The target is a putative transcriptional regulator, or possibly one domain of it.

Target sequence: MKKIINGSRYNTETAQRLGTHENNCLPNDIYYRGQDLYRTKAGKYFIHNYGNGFPLPDGFWGWGEEITPITEDAAREWAEKYLDGDDYEAAFGEVVEDARLNVLLPQELLDKLDARSAADGANRSEIVRAALRAYLSSGVSRTEK

Starting minibinder sequence: SEEEKVKILKEIAEKKIKWLKENGLKDKYIKFLSKFAKNSTSVEQLERLIDFLIKAIKKVKAQ

In silico complex, binder last:
Amino acid sequence: MKKIINGSRYNTETAQRLGTHENNCLPNDIYYRGQDLYRTKAGKYFIHNYGNGFPLPDGFWGWGEEITPITEDAAREWAEKYLDGDDYEAAFGEVVEDARLNVLLPQELLDKLDARSAADGANRSEIVRAALRAYLSSGVSRTEK
Amino acid sequence: SEEEKVKILKEIAEKKIKWLKENGLKDKYIKFLSKFAKNSTSVEQLERLIDFLIKAIKKVKAQ
Repeated sequence: MKKIINGSRYNTETAQRLGTHENNCLPNDIYYRGQDLYRTKAGKYFIHNYGNGFPLPDGFWGWGEEITPITEDAAREWAEKYLDGDDYEAAFGEVVEDARLNVLLPQELLDKLDARSAADGANRSEIVRAALRAYLSSGVSRTEK
Repeated sequence: SEEEKVKILKEIAEKKIKWLKENGLKDKYIKFLSKFAKNSTSVEQLERLIDFLIKAIKKVKAQ
């Protein structure tokens, strides 16, 4: 199945299938539904929905399918929900376990961290992770085309 | 008496499919629906099929 959506090409014949999820129905059930998660060569994600009893343009029913573009975050959430860990890591790479960081901070900076922790209702680690992600992402586009 | 329930539900499904055929549903859709009545082996599958057929009948009546 091939669709052009918002100027992007989504094609189940050329994209990489990352996984499959079927509802609790067998294929011989009128309510059978399946989903395949795909990644395009351009790094875009989509769901290929299919099943029995799909609404057709003539207002009746049959085997049907559709393509729904999704974000990378939504694709990761889908894979976490429906795929086992080995299939997830095959699709998105090995999950890196948390590492410990020991640093010396000026007391004024630590006080600001604790104040923000209290205001946001987040622990120190959550604040530090958010700050590091923001800072490290800010330099990515230094060499613009 | 799982087998007895399946037999009764298949008969109900077939009667509803017959109604749809007699009321103008195209043969390709009759063939599609009939395949599920023939191939279903459980009460749950047939109950879902009958639910679908009830909705199909309502849709045909609304046309």

Every structure here, and every gain, loss or tie, is computed rather than measured.

## Candidate 1

If the starting binder carried Phe32Tyr, would it be predicted to lose grip on the target?

Result: No, its predicted grip tightens. On binder helix 2, Phe32 packs against the target's Ile30 and Gly62. Tyrosine keeps those contacts and adds hydrogen bonds to the target's Asn52 and the backbone of Gly53 and Trp63, so its hydroxyl appears to satisfy nearby polar groups. This becomes the parent sequence, the best design so far and the base for further mutations.

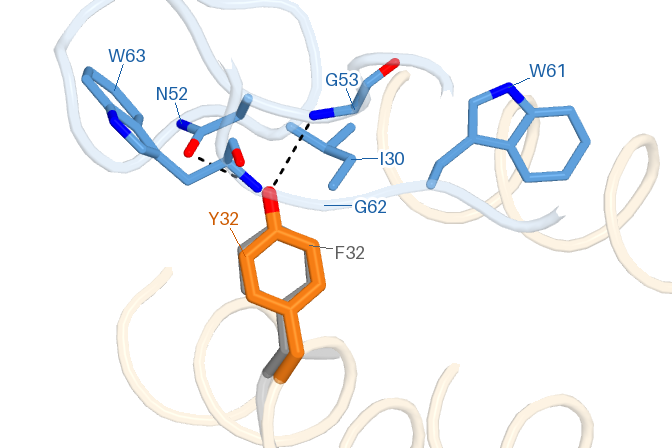
Phe32Tyr near target Ile30, Asn52, Gly53 and Trp63, with the old side chain gray, the new one orange and target residues blue. In every panel, a dashed line is a polar contact in that particular model; the description keeps to bonds found in a majority of the models.

## Candidate 2

True or false: Leu33Thr + Asn39Val + Arg48Glu + Phe52Leu weakens predicted binding.

Result: True, predicted binding is far weaker, and no reliable complex emerges. On binder helix 3, Arg48 forms a salt bridge with target Asp29, which glutamate would probably repel. Leucine also removes the Phe52 ring from the target's Ile30, Tyr31, Gly53 and Trp61. Neither mutation can be blamed alone.

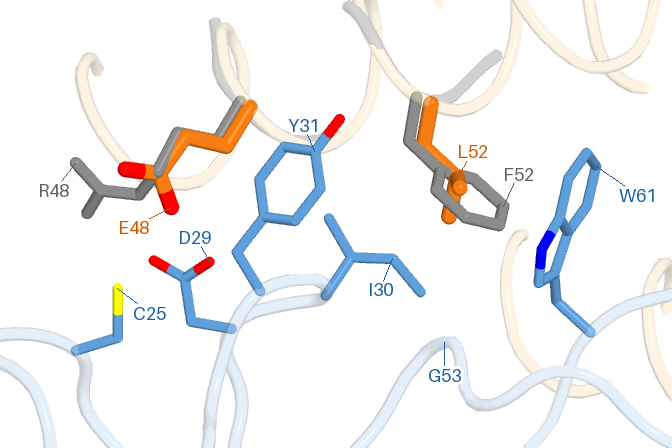
Phe52Leu and Arg48Glu laid onto the parent's pose, near target Asp29, Ile30, Tyr31 and Trp61.

## Candidate 3

Rate Tyr29Phe + Tyr32Phe + Asp51Leu as positive, negative or null for predicted affinity.

Result: Negative, most likely. Both rings still pack, but binder position 29 loses its hydrogen bond to target Asp58, and position 32 loses its hydrogen bonds too. The binder's Leu51 and Lys55 also make no bond to target Tyr31, as Asp51 and Lys55 do in the parent. The combined polar losses plausibly explain the decline.

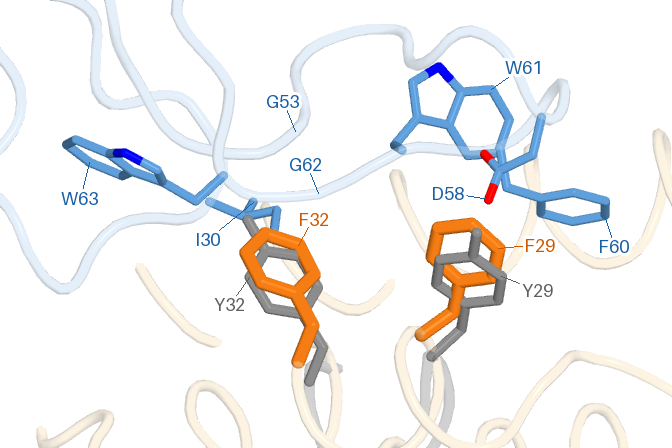
Tyr32Phe and Tyr29Phe near target Ile30, Gly53, Asp58 and Phe60.

## Candidate 4

Would a Tyr32His + Phe52Tyr + Lys59Arg variant be expected to lose grip?

Result: Yes, its modelled grip loosens greatly, leaving its placement uncertain. Histidine may not reach the partners of binder Tyr32, and a hydroxyl may fit poorly where Phe52 packs. Arginine also replaces a lysine bonded to the backbone of target Gly59. These effects cannot be separated.

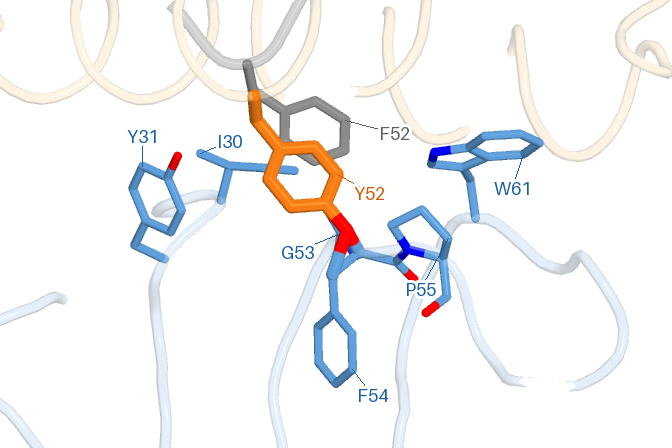
Phe52Tyr near target Ile30, Tyr31, Gly53 and Trp61.

## Candidate 5

True or false: Tyr29Leu + Tyr32Asn + Lys59Leu makes a weaker binder in the model.

Result: True, much weaker in the model, with no dependable binding position. Two binder rings leave the target's Ile30 and Phe60 region, and neither leucine side chain can reproduce the old hydrogen bonds to target Asp58 and Gly59. Packing and polar contacts probably suffer together.

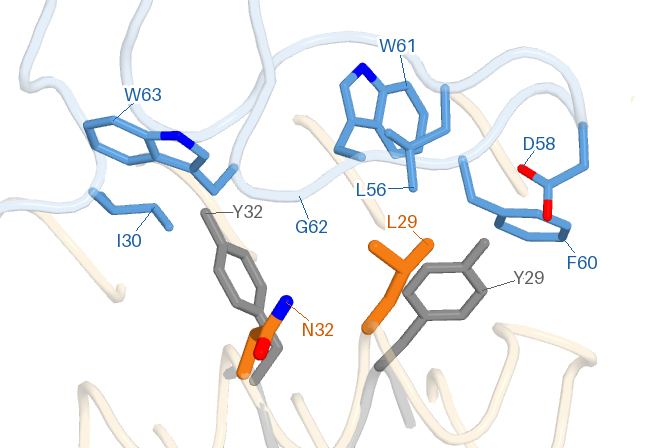
Tyr32Asn and Tyr29Leu near target Ile30, Asp58, Phe60 and Gly62.

## Candidate 6

Is Lys38Glu + Ser40Leu + Asp51Glu positive, negative or null for computed affinity?

Result: Null, most likely. Binder position 38 stays clear of the target. Leu40, in a binder loop, packs on target Asn28, which serine only grazes, while Glu51 gives up the hydrogen bond to target Tyr31. These changes may cancel, and the parent stays.

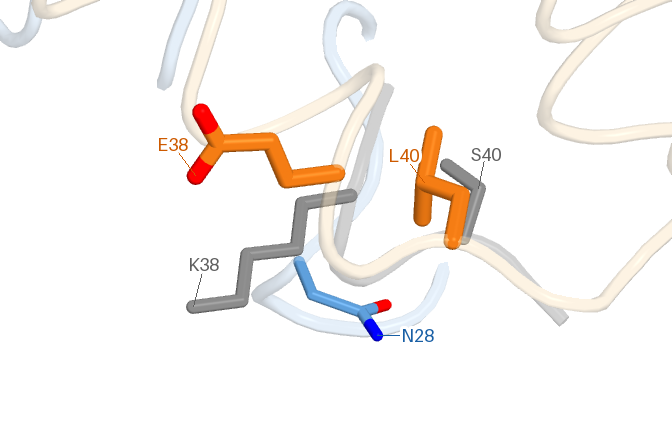
Ser40Leu and Lys38Glu, with target Asn28.

## Candidate 7

With Lys18Glu + Tyr29Asn + Arg48Asn, would the binder's predicted hold loosen?

Result: No, it is predicted to tighten. Binder Asn29 trades tyrosine's bond to target Asp58 for one to the Trp61 backbone, while the binder's Lys26 and Lys28 settle against target Phe60. Asn48 replaces the salt bridge to target Asp29 with a hydrogen bond, and Glu18 lies off the interface. Shorter side chains may allow a closer fit, although binder Tyr32 loses its bonds to target Asn52 and Trp63. All three mutations enter the parent sequence.

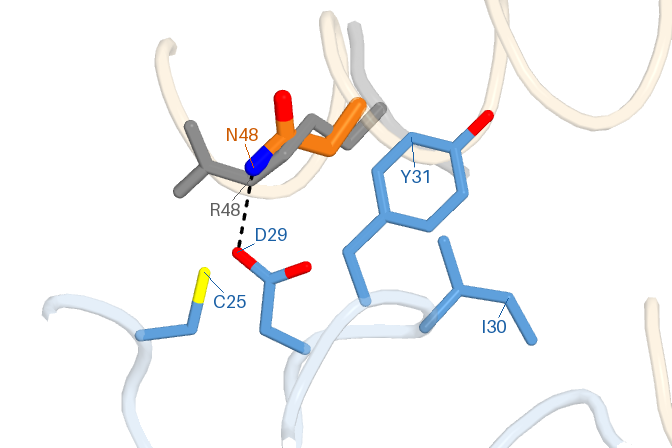
Arg48Asn near target Cys25, Asp29 and Tyr31.

## Candidate 8

True or false: Lys28Pro + Asn48Ala + Phe52Leu lowers predicted affinity.

Result: True, predicted affinity falls sharply, and the complex cannot be modelled with confidence. Proline removes binder Lys28's salt bridge to target Asp58 and may distort helix 2. Alanine cannot keep the side-chain bond to target Asp29, and the ring at binder position 52 is gone again.

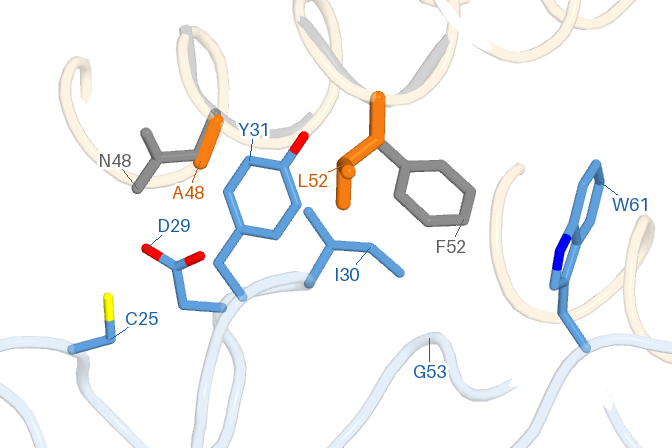
Phe52Leu and Asn48Ala laid onto the parent's pose, near target Asp29, Ile30, Tyr31 and Trp61.

## Candidate 9

Rate Lys28Glu + Phe36Glu + Leu49Met + Phe52Leu as positive, negative or null for modelled affinity.

Result: Strongly negative, most likely, with no trustworthy arrangement of the pair. The binder's Phe36, Leu49 and Phe52 all pack on target Ile30, and all change at once. The new glutamates could also be repelled by the target's Asp58 and Asp29.

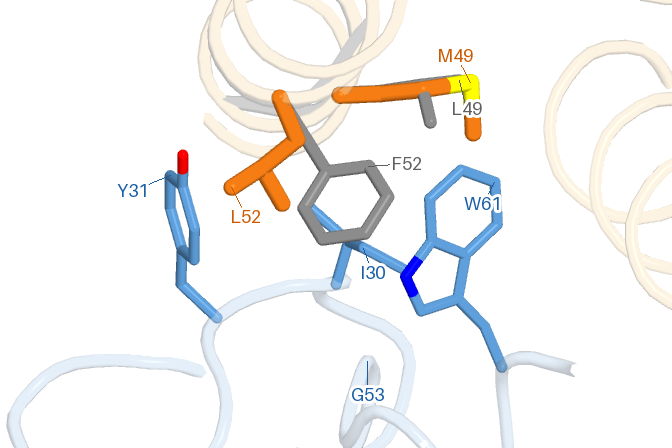
Phe52Leu and Leu49Met laid onto the parent's pose, near target Ile30, Tyr31 and Trp61.

## Candidate 10

If Phe52Val were made alone, would the binder be expected to lose grip?

Result: Yes, its expected grip loosens. Valine still touches the target's Ile30 and Tyr31 but falls short of Gly53 and Trp61, and the binder's Lys26 and Lys28 slip off target Phe60. The phenyl ring seems to span the target's loop and strands as a small side chain cannot.

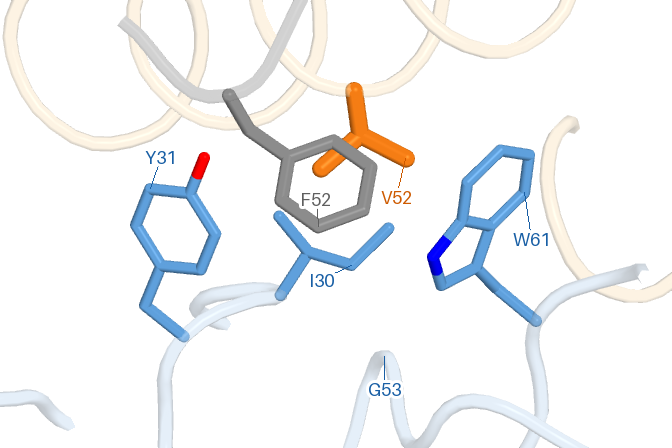
Phe52Val near target Ile30, Tyr31, Gly53 and Trp61.

## Candidate 11

True or false: Gln45Arg + Asn48Arg + Phe52His weakens computed binding.

Result: True, computed binding is far weaker, and no convincing pose appears. Binder Gln45 and Asn48 hydrogen-bond to target Asn28 and Asp29, where two arginines might crowd each other. Histidine also brings polarity to a largely hydrophobic contact. Earlier parents accommodate Arg48, so it is not unsuitable in itself.

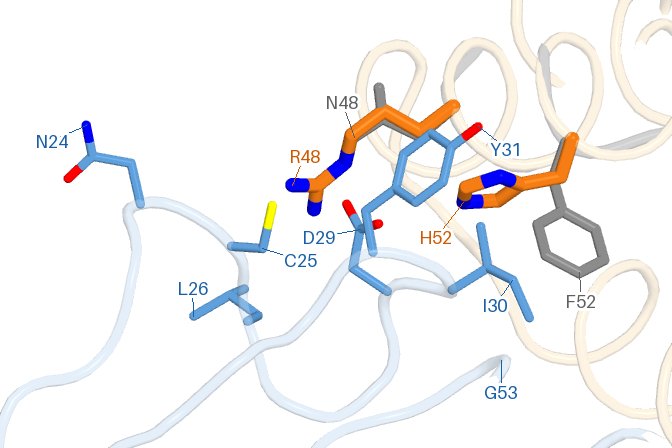
Phe52His and Asn48Arg laid onto the parent's pose, near target Asp29, Ile30 and Tyr31.

## Candidate 12

Is Asn29Asp + Tyr32Phe + Gln45Trp + Asp51Ser positive, negative or null for predicted affinity?

Result: Very negative, most likely, and the binding mode is unresolved. The original residues hydrogen-bond to the target's Trp61, Gly53, Asn28 and Tyr31, respectively. Each replacement could disturb its bond, and Asp29 on the binder adds negative charge near target Asp58.

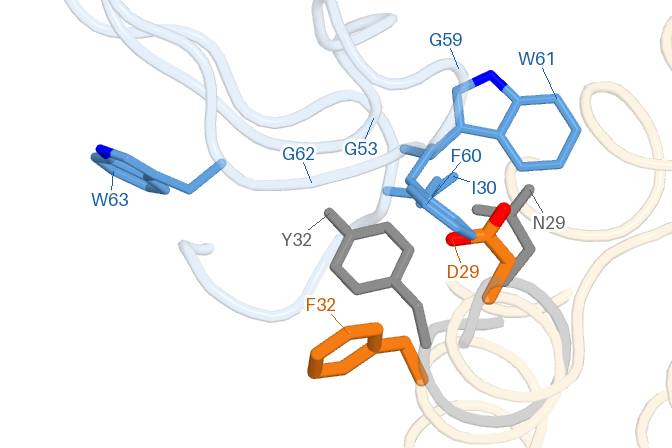
Tyr32Phe and Asn29Asp laid onto the parent's pose, near target Gly53, Phe60 and Trp61.

## Candidate 13

Would a Val6Ile variant lose grip in the model?

Result: No, its modelled grip stays about the same. Neither side chain, on binder helix 1, makes lasting contact with the target. The mutation is not kept.

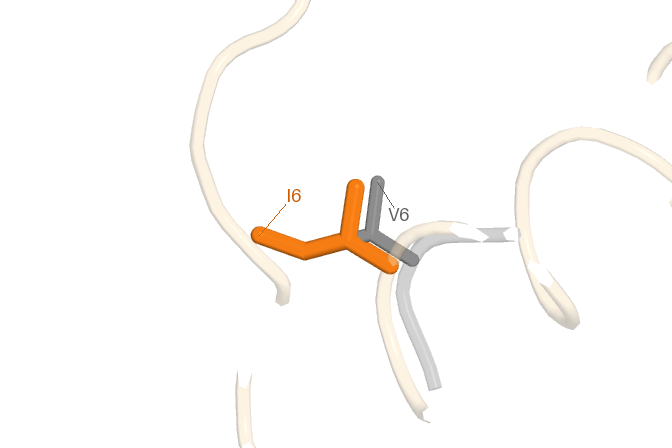
Val6Ile, with no target residue close enough to draw.

## Candidate 14

True or false: Asn29Val + Asn48Ala + Leu49Met is predicted to weaken binding.

Result: True, the predicted loss is large, and the binder finds no well-defined position. Nonpolar side chains replace the asparagines bonded to target Trp61 and Asp29, while methionine may alter packing on target Ile30. Keeping the binder's Tyr32 and Phe52 is apparently not enough.

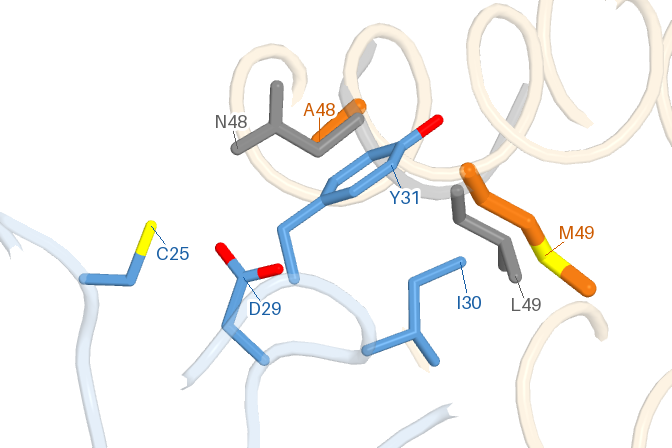
Asn48Ala and Leu49Met near target Asp29, Ile30 and Tyr31.

## Candidate 15

Rate Val6Ile + Glu11Lys + Ser40Ala + Glu44Gln as positive, negative or null for computed affinity.

Result: Positive, most likely. On binder helix 3, Glu44 only brushes the target's Asn24 and Asp29, whereas Gln44 hydrogen-bonds to the Asn24 backbone. Removing a negative charge near that aspartate may also help. The other mutations make no steady target contact, but Gln44 is not tested alone. All four join the parent sequence.

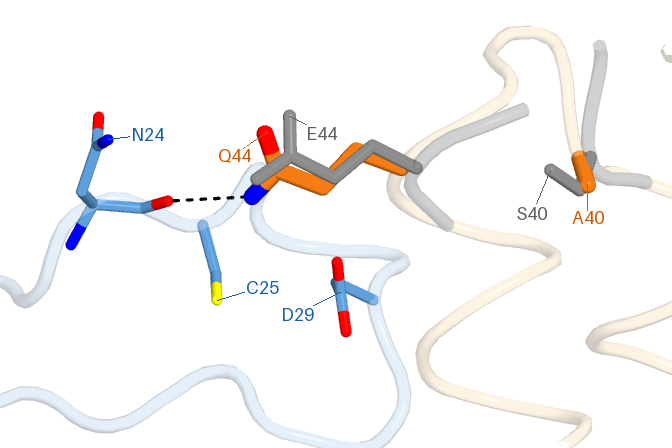
Glu44Gln and Ser40Ala, with target Asn24, Cys25 and Asp29.

## Candidate 16

Would Leu33Ile + Ser42Thr + Lys58Glu loosen the predicted grip?

Result: No, the predicted grip barely shifts. Binder Ile33 packs on target Trp61 as leucine does, Thr42 only skims target Leu26, and Glu58 makes no steady contact. The parent is retained.

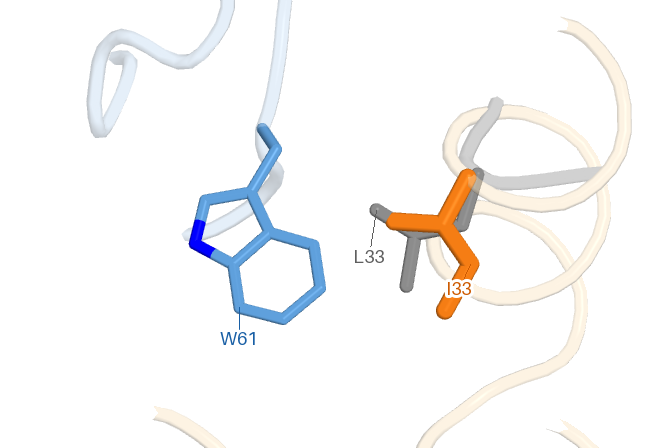
Leu33Ile beside target Trp61.

## Candidate 17

True or false: Tyr32Phe alone makes a weaker binder in the model.

Result: True, modelled binding weakens. The ring still lies against the target's Trp61 and Gly62, but loses the hydrogen bond to the Gly53 backbone and its packing on Ile30. This mirrors the first candidate and supports a role for the hydroxyl.

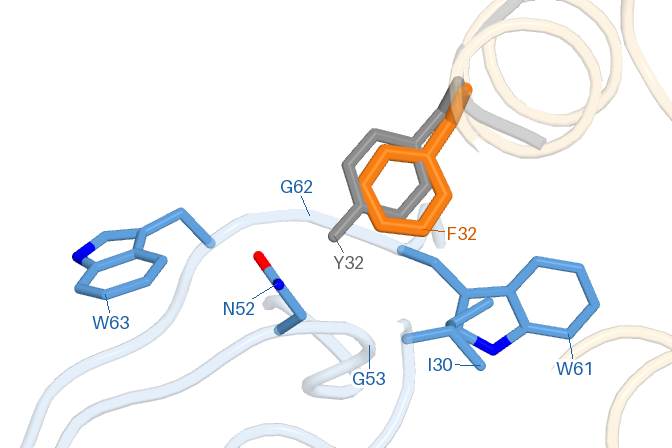
Tyr32Phe near target Ile30, Gly53, Trp61 and Gly62.

## What the predictions favor

The best design is candidate 15, which also carries the mutations of candidates 1 and 7. It is predicted to bind far better than the start, through a confidently modelled interface.

Final sequence: SEEEKIKILKKIAEKKIEWLKENGLKDKNIKYLSKFAKNATSVQQLENLIDFLIKAIKKVKAQ

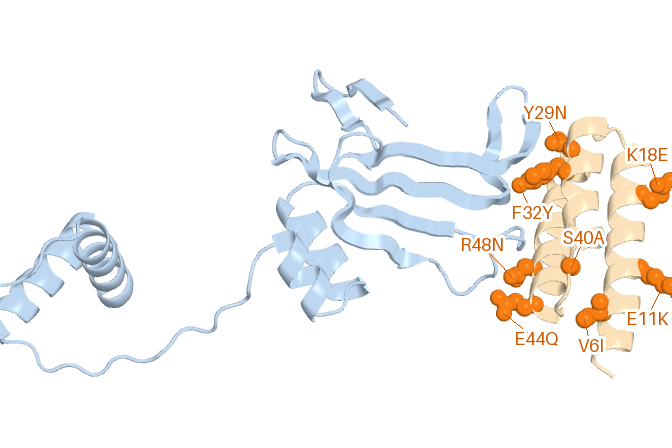
The final complex, with the target pale blue, the binder pale orange and side chains that differ from the start as orange spheres.

The predictions favor a hydrophobic core around the target's Ile30, Tyr31 and Trp61. On the binder, Tyr32 supplies a ring and a hydroxyl for the target's Gly53 backbone, and Phe52 spans the site. These two have support from single mutations. Binder Phe36 and Leu49 complete the packing on Ile30, while leucine or isoleucine at 33 rests on Trp61.

Around this core, the models favor polar binder side chains, though the evidence comes from grouped mutations. Asn29 meets the target's Trp61 backbone, and Gln44, Gln45, Asn48 and Asp51 bond to the target's Asn24, Asn28, Asp29 and Tyr31, respectively. The predictions argue against shrinking Phe52, removing the Tyr32 hydroxyl or stripping several hydrogen bonds at once and, more tentatively, against placing acidic side chains opposite the target's Asp29 or Asp58.